The starting design is a nanobody modelled against a largely helical surface of a cytochrome P450 from Streptomyces boncukensis.

Target sequence: MTLMTIPEDPHMRARRDVTAALLLAEHQPGPDPTARALCRLRADVAELLPEAQQAAERLPADTRRRDVGLSSVAFARRLLRTGPTGSPADRLRIWAKTTTVLLTYTERKGP

Starting nanobody: QVQLVESGGGLVQAGDSLTLSCAASGRTVIIFAMGWFRQHPGKEREFVASIIILFGPTYYADSVKGRFTISRDDVKNMVYLQMNSLKPEDTAVYYCAAIRGPSDDDGPENYDYWGQGTQVTVSS

Co-folded model of the target and the binder:
Amino acid sequence: MTLMTIPEDPHMRARRDVTAALLLAEHQPGPDPTARALCRLRADVAELLPEAQQAAERLPADTRRRDVGLSSVAFARRLLRTGPTGSPADRLRIWAKTTTVLLTYTERKGP
Amino acid sequence: QVQLVESGGGLVQAGDSLTLSCAASGRTVIIFAMGWFRQHPGKEREFVASIIILFGPTYYADSVKGRFTISRDDVKNMVYLQMNSLKPEDTAVYYCAAIRGPSDDDGPENYDYWGQGTQVTVSS
């Protein structure tokens, strides 16, 4: 049996955190689980953001995909500074959606 | 899987307004964009409008710009199409559609999920 310690892939962690947050939002969570999930997603967004920005900046100028990517990065950066408003479920969903959009730009999918 | 359910279609007079709604269900699936297509009798589906779900940009077919407005409710996973100044040429079955990732255009082949459609009929 070979035991190997590998740092968890940030993309896999972010996907897991998104799934967990959406499930939590569906079930009307208490304050402690909500705070922990928001904290994890905030950290995920902060970690993904530079990679997502770089990926969007490499897309061809004057394309919809590039404009949407850069706008999503700008939104994510603002979210990190000010946080979302709304109910606990609303906040979980906003963070989960933001994380997912950034993941979309950072995933390696072939042309 | 995601299910899309349209509502709000019906028969109206030319010049009237109508609002279509599309509800998306799906426990752990996040939708990247949602849009509306329409199909005139005997023709292929054509793009009407789309919105990028996060806070996003909207896109419209030239034939509806200025008359139709797409909007969303992210909490409920709902998308709306406000149709103003309706013309007989707007008569069609309207379909809600959704895509999970970014695309370069609004071609129907890019959309992963489709509703069953709702009829809009505009009489002269």
């Amino acid at each position: 049996m070979t035991l190997m310690t590998i740092p968890e892939d940030p993309h896999m962690r972010a996907r897991r955190d998104v799934t967990a947050a959406l499930l939590l939002a569906e079930h009307q969570p208490g304050p402690d689980p909500t705070a922990r999930a928001l904290c994890r997603l905030r950290a995920d967004v902060a970690e993904l953001l530079p990679e997502a920005q770089q990926a969007a900046e490499r897309l061809p100028a004057d394309t919809r995909r590039r404009d949407v990517g850069l706008s999503s990065v700008a939104f994510a950066r603002r979210l990190l500074r000010t946080g979302p408003t709304g109910s606990p479920a609303d906040r979980l969903r906003i963070w989960a959606k933001t994380t997912t959009v950034l993941l979309t730009y950072t995933e390696r999918k072939g042309p | 899987q995601v299910q899309l359910v349209e509502s709000g279609g019906g028969l109206v007079q030319a010049g009237d307004s109508l609002t279509l709604s599309c509800a998306a269900s799906g426990r752990t699936v996040i939708i990247f964009a949602m849009g509306w297509f329409r199909q005139h009798p005997g023709k292929e589906r054509e793009f009407v409008a789309s919105i990028i779900i996060l806070f996003g940009p909207t896109y419209y077919a030239d034939s509806v710009k200025g008359r139709f407005t797409i909007s969303r409710d992210d909490v409920k996973n709902m998308v709306y199409l406000q149709m103003n100044s309706l013309k007989p040429e707007d008569t069609a079955v309207y379909y809600c559609a959704a895509i999970r990732g970014p695309s370069d255009d609004d071609g129907p082949e890019n959309y992963d999920y489709w509703g069953q459609g709702t009829q809009v009929t505009v009489s002269s």

Numbering is sequential along each chain, not by an antibody scheme, and residues belong to the binder unless marked as the target's. All structures and binding changes here are computed predictions, not experimental observations.

In CDR1, Ile30 rests against target Leu22, Lys97 and Thr100, and Phe32 against target Val68 and Val101. In CDR2, Leu54 and Phe55 meet at target Phe75. CDR3 supplies salt bridges from Asp104 to target Arg65 and from Asp106 to target Arg64.

## Round 1

Q: What does p.Ile31Leu do in CDR1?

A: Predicted binding is improved, and this becomes the current lead. Neither isomer holds a steady target contact, but Phe55 now reaches target Val68 and Asp104 hydrogen-bonds to the backbone of target Arg65. The benefit is probably indirect, perhaps through loop shape.

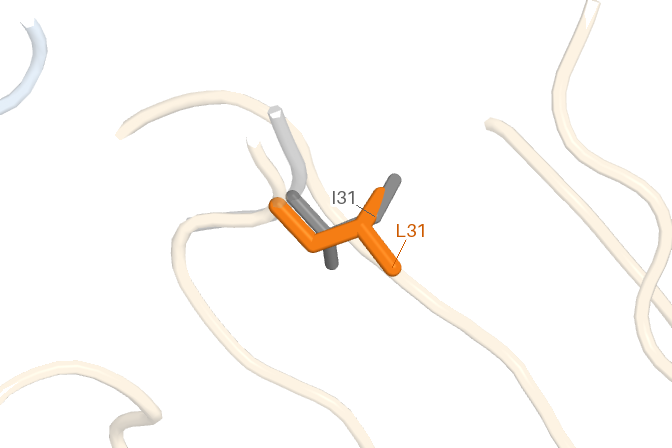
Close-up of p.Ile31Leu, old side chain gray and new orange, with no target residue (otherwise blue) near enough to draw. Each close-up shows one of several predicted models, with close polar atoms joined by dashes; the discussion ignores those that don't recur across predictions.

## Round 2

Q: How does p.Ile30Gly/p.Asp104Glu, spanning CDR1 and CDR3, fare?

A: The modelled interaction gets much weaker, with no reliable placement of the binder. Glycine removes the side chain that lay against target Leu22, Ala96, Lys97 and Thr100, while glutamate lengthens the acid beside target Arg65. Either could be responsible.

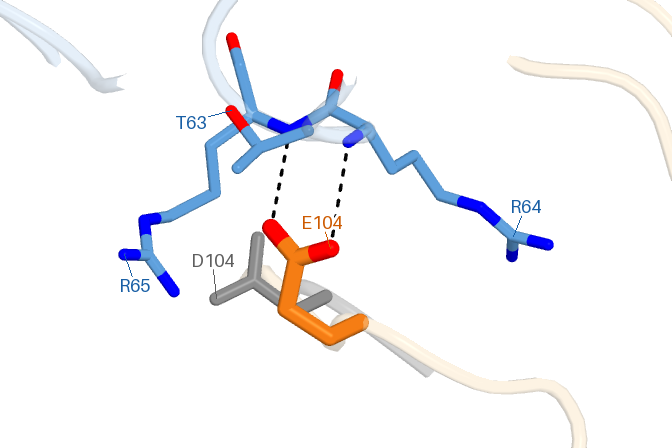
The p.Asp104Glu replacement beside target Thr63, Arg64 and Arg65.

## Round 3

Q: What follows from p.Phe55Thr/p.Ser103Ala in CDR2 and CDR3?

A: The modelled interaction gets stronger, and both replacements are kept. Phe55 lay across target Val68, Ser71 and Ser72, whereas Thr55 touches target Phe75. A smaller polar residue may suit the neighboring serines, though Ala103 could contribute despite only grazing the target, as serine did.

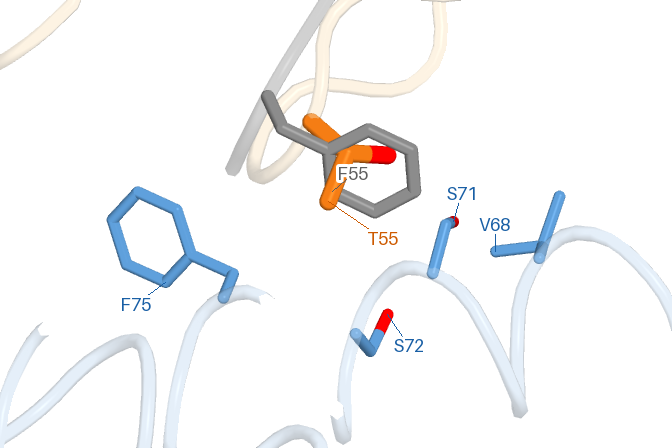
The p.Phe55Thr replacement with target Val68, Ser71, Ser72 and Phe75.

## Round 4

Q: What about p.Thr55Ser/p.Asp104Tyr in the same loops?

A: Predicted binding is essentially unchanged, so the current lead stays. Ser55 trades contact with target Phe75 for a hydrogen bond to target Ser71. Neutral Tyr104 gives up the salt bridge to target Arg65 and only skims the surface. The binder also sits differently, which may offset that loss.

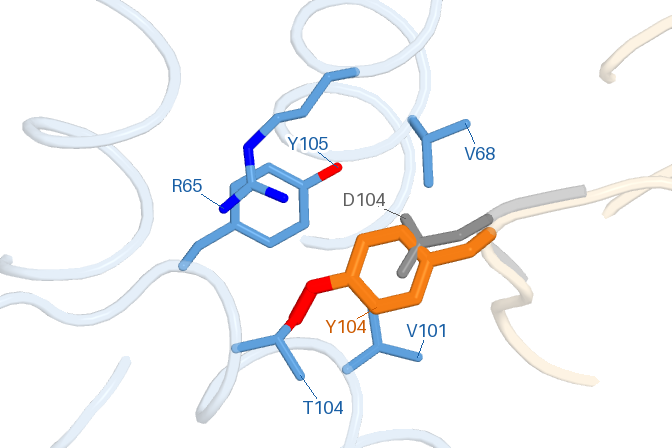
The p.Asp104Tyr replacement near target Arg65, Val68 and Tyr105, with the old binder overlaid on the new pose.

## Round 5

Q: Where does p.Thr28Tyr/p.Leu54Ala, in CDR1 and CDR2, take the design?

A: Predicted binding is greatly reduced. Leu54 nestled among target Phe75, Lys97, Thr98 and Val101, but alanine reaches only the lysine. Tyr28 keeps target Leu23 and loses target Leu22. Lost hydrophobic burial at 54 is a plausible cause, though not an isolated one.

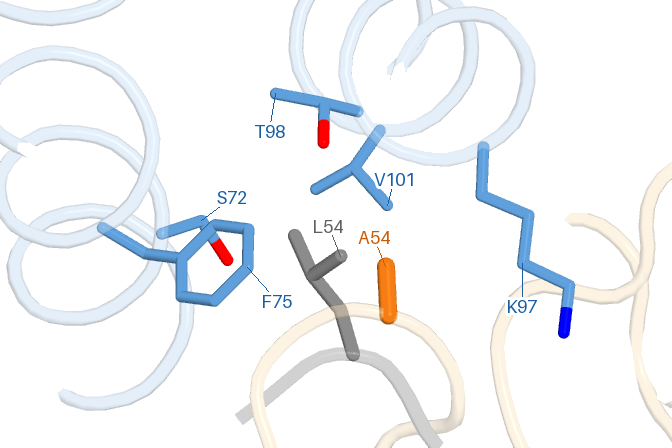
The p.Leu54Ala replacement among target Phe75, Lys97, Thr98 and Val101.

## Round 6

Q: How does CDR3 respond to p.Pro102Ala/p.Asp106Thr?

A: The result is a much weaker modelled interaction. Ala102 retains target Thr104 and Tyr105 but loses target Arg65. Uncharged Thr106 drops the salt bridge to target Arg64, which Asp105 takes over. That exchange seems insufficient, and losing proline may also loosen the loop.

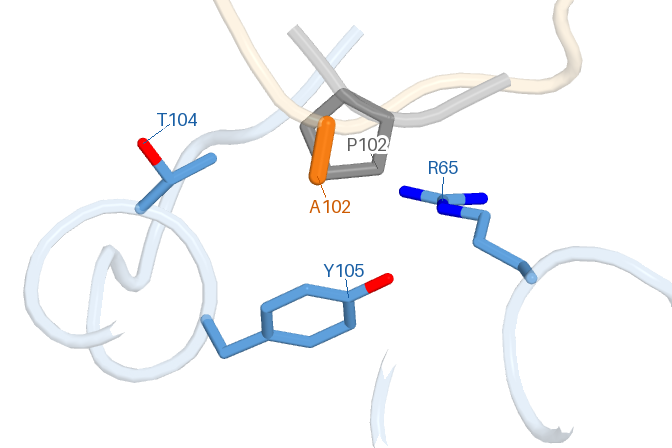
The p.Pro102Ala replacement with target Arg65, Thr104 and Tyr105.

## Round 7

Q: What happens with p.Thr55Phe/p.Ala103Arg in CDR2 and CDR3?

A: Predicted binding is sharply reduced, and no dependable pose emerges. Earlier designs accommodate Phe55, so suspicion falls on Arg103, whose positive charge could repel target Arg64 and Arg65. There are no reliable new contacts to confirm this.

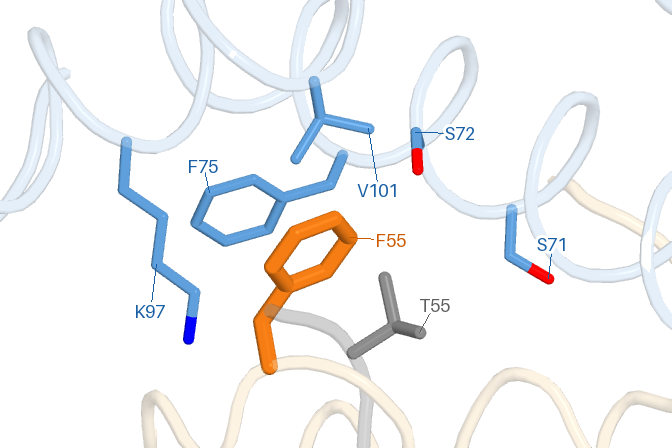
The p.Thr55Phe replacement near target Ser71, Ser72 and Phe75.

## Round 8

Q: What is the effect of p.Ile53Leu/p.Thr55Asn within CDR2?

A: Predicted binding is improved, and both join the current lead. Asn55 keeps contact with target Phe75 and hydrogen-bonds to the backbone and side chain of target Ser71, suggesting that an amide fits well here. Leu53, like isoleucine, only brushes target Lys97, but may help indirectly. Elsewhere, Arg27 meets target Arg93 and Phe32 regains target Val101.

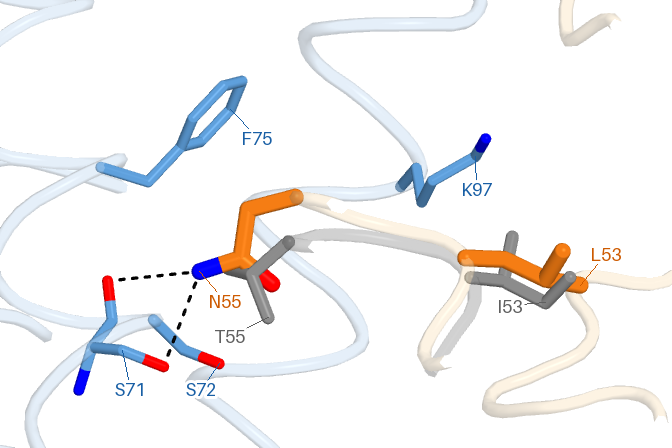
The p.Ile53Leu/p.Thr55Asn replacements with target Ser71, Ser72, Phe75 and Lys97.

## Round 9

Q: How does p.Tyr59Trp/p.Pro102Lys, in CDR2 and CDR3, compare?

A: The modelled interaction gets far weaker. Trp59 keeps target Arg64 and adds target Val68, but Lys102 loses target Thr104 and Tyr105, touching only the like-charged target Arg65. Framework Asp74 also loses its salt bridge to target Lys97. Compact, neutral proline may suit this spot better.

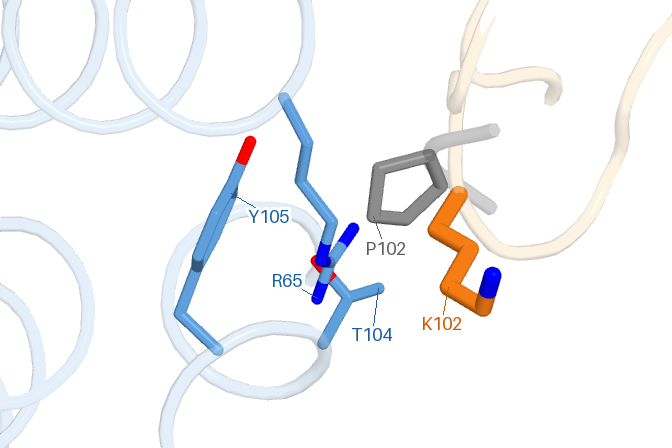
The p.Pro102Lys replacement beside target Arg65, Thr104 and Tyr105.

## Round 10

Q: What comes of p.Leu54Ile/p.Asp105Phe in those same loops?

A: Predicted binding is greatly reduced, and the binder shifts. Residue 54 leaves its site around target Phe75 and Val101 for target Ser71, Ala74 and Arg78. Phe105 settles on target Arg64 and Val68, where aspartate had no lasting contact. Either altered branching or the new ring could drive the move.

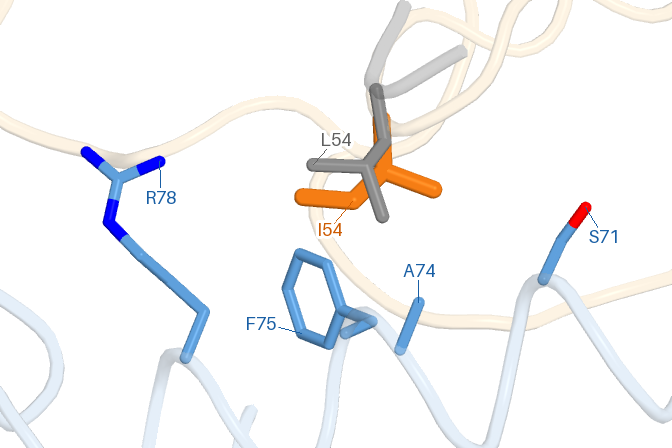
The p.Leu54Ile replacement with target Ser71, Ala74, Phe75 and Arg78, the old binder overlaid on the new pose.

## Round 11

Q: And p.Leu53Gly/p.Ala103Arg, again in CDR2 and CDR3?

A: This pair makes the modelled interaction much weaker. Both positions touch the target only lightly before and after, but Asn55 loses its hydrogen bond to the backbone of target Ser71. Glycine may slacken CDR2, and arginine may be unwelcome beside target Arg64.

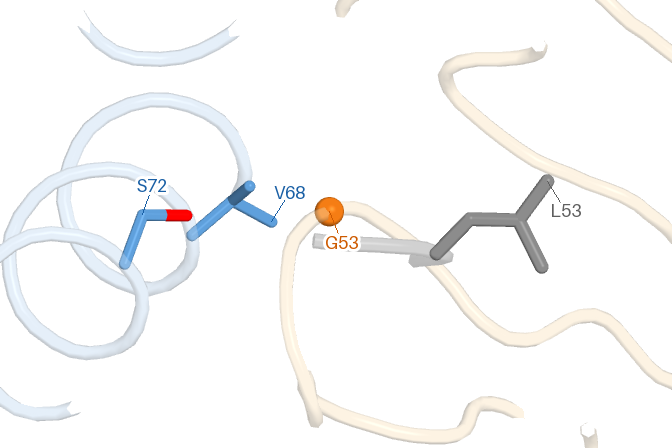
The p.Leu53Gly replacement near target Val68 and Ser72, the old binder overlaid on the new pose.

## Round 12

Q: What does p.Ile30Phe/p.Asn55Pro do across CDR1 and CDR2?

A: Predicted binding is heavily reduced. Phe30 loses target Leu22 and merely grazes target Lys97 and Thr100, so the ring seems a poor fit. Pro55 still touches target Phe75 but, lacking the side-chain amide, forfeits both hydrogen bonds to target Ser71.

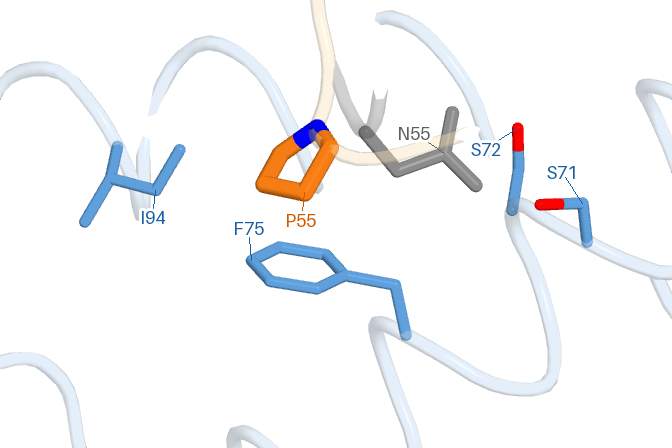
The p.Asn55Pro replacement with target Ser71, Ser72, Phe75 and Ile94.

## Round 13

Q: How does p.Ala103Gly/p.Asp105Gln play out in CDR3?

A: The modelled interaction gets much weaker. Neither position has a firm contact before or after, so local contacts explain little. Elsewhere, Arg27 leaves target Arg93 and Asp74 loses its salt bridge to target Lys97. Added flexibility or less negative charge near the target's arginines might matter.

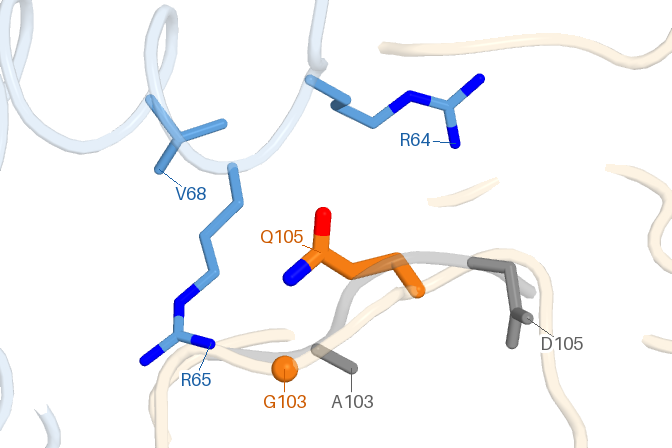
The p.Ala103Gly/p.Asp105Gln replacements near target Arg64, Arg65 and Val68.

## Round 14

Q: What results from p.Thr28Ile/p.Tyr59Val in CDR1 and CDR2?

A: A large reduction in predicted binding follows. Val59 still touches target Arg64. Residue 28, formerly skimming target Leu22 and Leu23, now hydrogen-bonds through its backbone to target Lys97, as do Val29 and Leu31, while Ile30 loses target Leu22. CDR1 appears to rearrange, and extra hydrogen bonds are no guarantee of a gain.

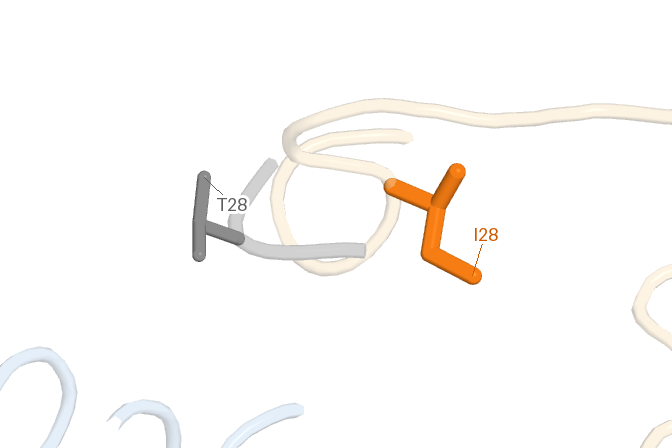
The p.Thr28Ile replacement, the old binder overlaid on the new pose, with no target residue near enough to draw.

## Round 15

Q: What does CDR3 make of p.Ala103Phe/p.Asp105Gly?

A: Predicted binding is reduced. Phe103 leans on target Arg64, whereas alanine only brushed target Arg65, and residue 105 still lacks a steady partner. The new contact may not repay the ring's bulk or the exchange of an acid for flexible glycine.

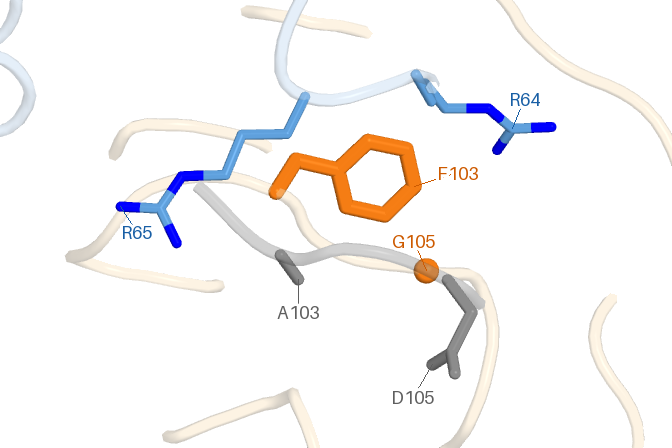
The p.Ala103Phe/p.Asp105Gly replacements beside target Arg64 and Arg65.

## Round 16

Q: How does p.Ile99Tyr/p.Gly101Arg, earlier in CDR3, fare?

A: The modelled interaction gets stronger, and both replacements carry forward. Tyr99 just reaches target Arg64, while Arg101, like both old residues, has no steady contact. However, Asp104 now meets target Thr63 and hydrogen-bonds to the backbones of target Arg64 and Arg65. The pair may shape the loop so that this acid sits better.

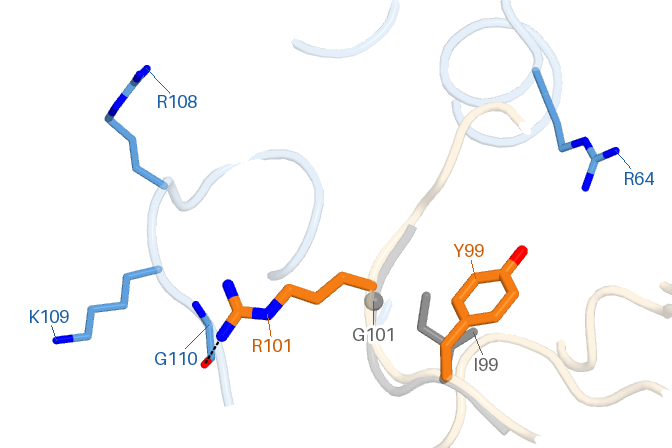
The p.Ile99Tyr/p.Gly101Arg replacements with target Arg64, Arg108, Lys109 and Gly110.

## Round 17

Q: What happens with p.Phe32Leu/p.Ser50Glu in CDR1 and CDR2?

A: Predicted binding is reduced. Glu50 turns a glancing contact with target Arg64 into a salt bridge, but the smaller Leu32 loses target Val68 and Tyr105, keeping only target Val101. Asp104 also sheds its newly gained contacts. Together these losses seem to outweigh the added charge pair.

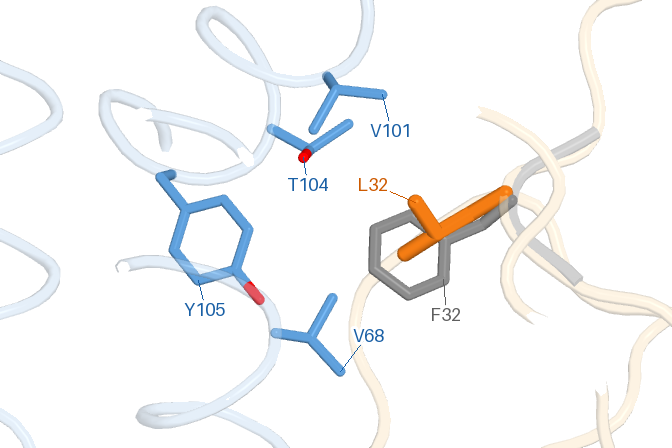
The p.Phe32Leu replacement among target Val68, Val101, Thr104 and Tyr105.

## Round 18

Q: What does p.Ile30Pro do alone in CDR1?

A: It weakens the modelled interaction. Proline touches the same target Leu22, Lys97 and Thr100, and Leu53 and Asp74 gain polar links to that lysine, so the contacts do not explain the result. Proline may constrain the backbone or fill the site less well.

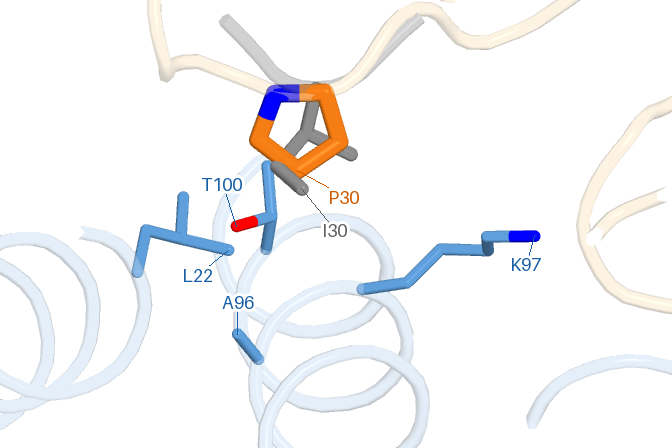
The p.Ile30Pro replacement with target Leu22, Ala96, Lys97 and Thr100.

## Round 19

Q: What follows from p.Asn55Phe/p.Arg101Gly, restoring starting residues in CDR2 and CDR3?

A: Predicted binding is reduced. Phe55 spreads over target Val68, Ser71, Ser72 and Phe75 but cannot reproduce asparagine's hydrogen bonds. Residue 101 has no steady contact either way, although glycine could loosen CDR3, so either replacement may contribute.

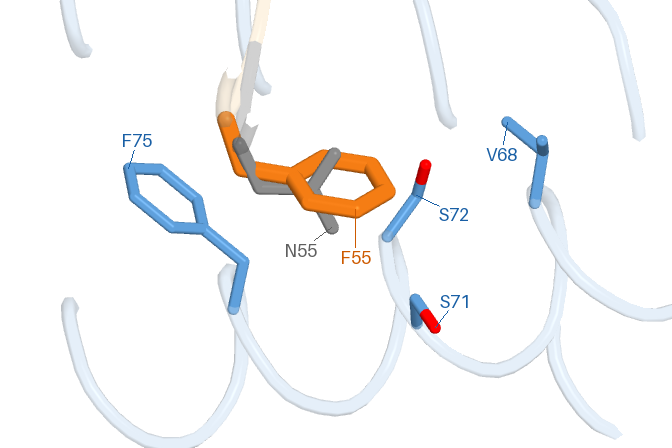
The p.Asn55Phe replacement against target Val68, Ser71, Ser72 and Phe75.

## What the target favors

The best design comes from round 16 and carries p.Ile31Leu/p.Ile53Leu/p.Phe55Asn/p.Ile99Tyr/p.Gly101Arg/p.Ser103Ala. Its interface is confidently modelled, and predicted binding is greatly improved over the start.

Final nanobody: QVQLVESGGGLVQAGDSLTLSCAASGRTVILFAMGWFRQHPGKEREFVASIILLNGPTYYADSVKGRFTISRDDVKNMVYLQMNSLKPEDTAVYYCAAYRRPADDDGPENYDYWGQGTQVTVSS

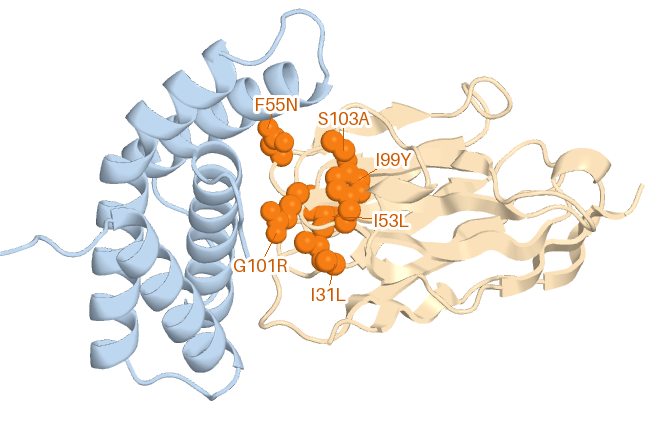
The whole final complex, target pale blue and binder pale orange, with side chains that differ from the start as orange spheres.

The predictions favor a closely fitted hydrophobic center: Ile30 against target Leu22, Lys97 and Thr100, aromatic Phe32 across target Val68, Val101 and Tyr105, and Leu54 between target Phe75 and Val101. Beside it they favor a polar amide, Asn55, bonding to target Ser71. In CDR3 they favor Pro102 against target Thor104 and Tyr105, with acidic Asp104 and Asp106 facing target Arg65 and Arg64. Leu31 and the Tyr99 and Arg101 pair appear to help indirectly.

Most replacements come in pairs, so individual warnings are tentative. Even so, the predictions argue against shrinking or reshaping the hydrophobic anchors, putting positive charge at 102 or 103, introducing glycine into the loops, or gaining a new contact at the expense of established ones.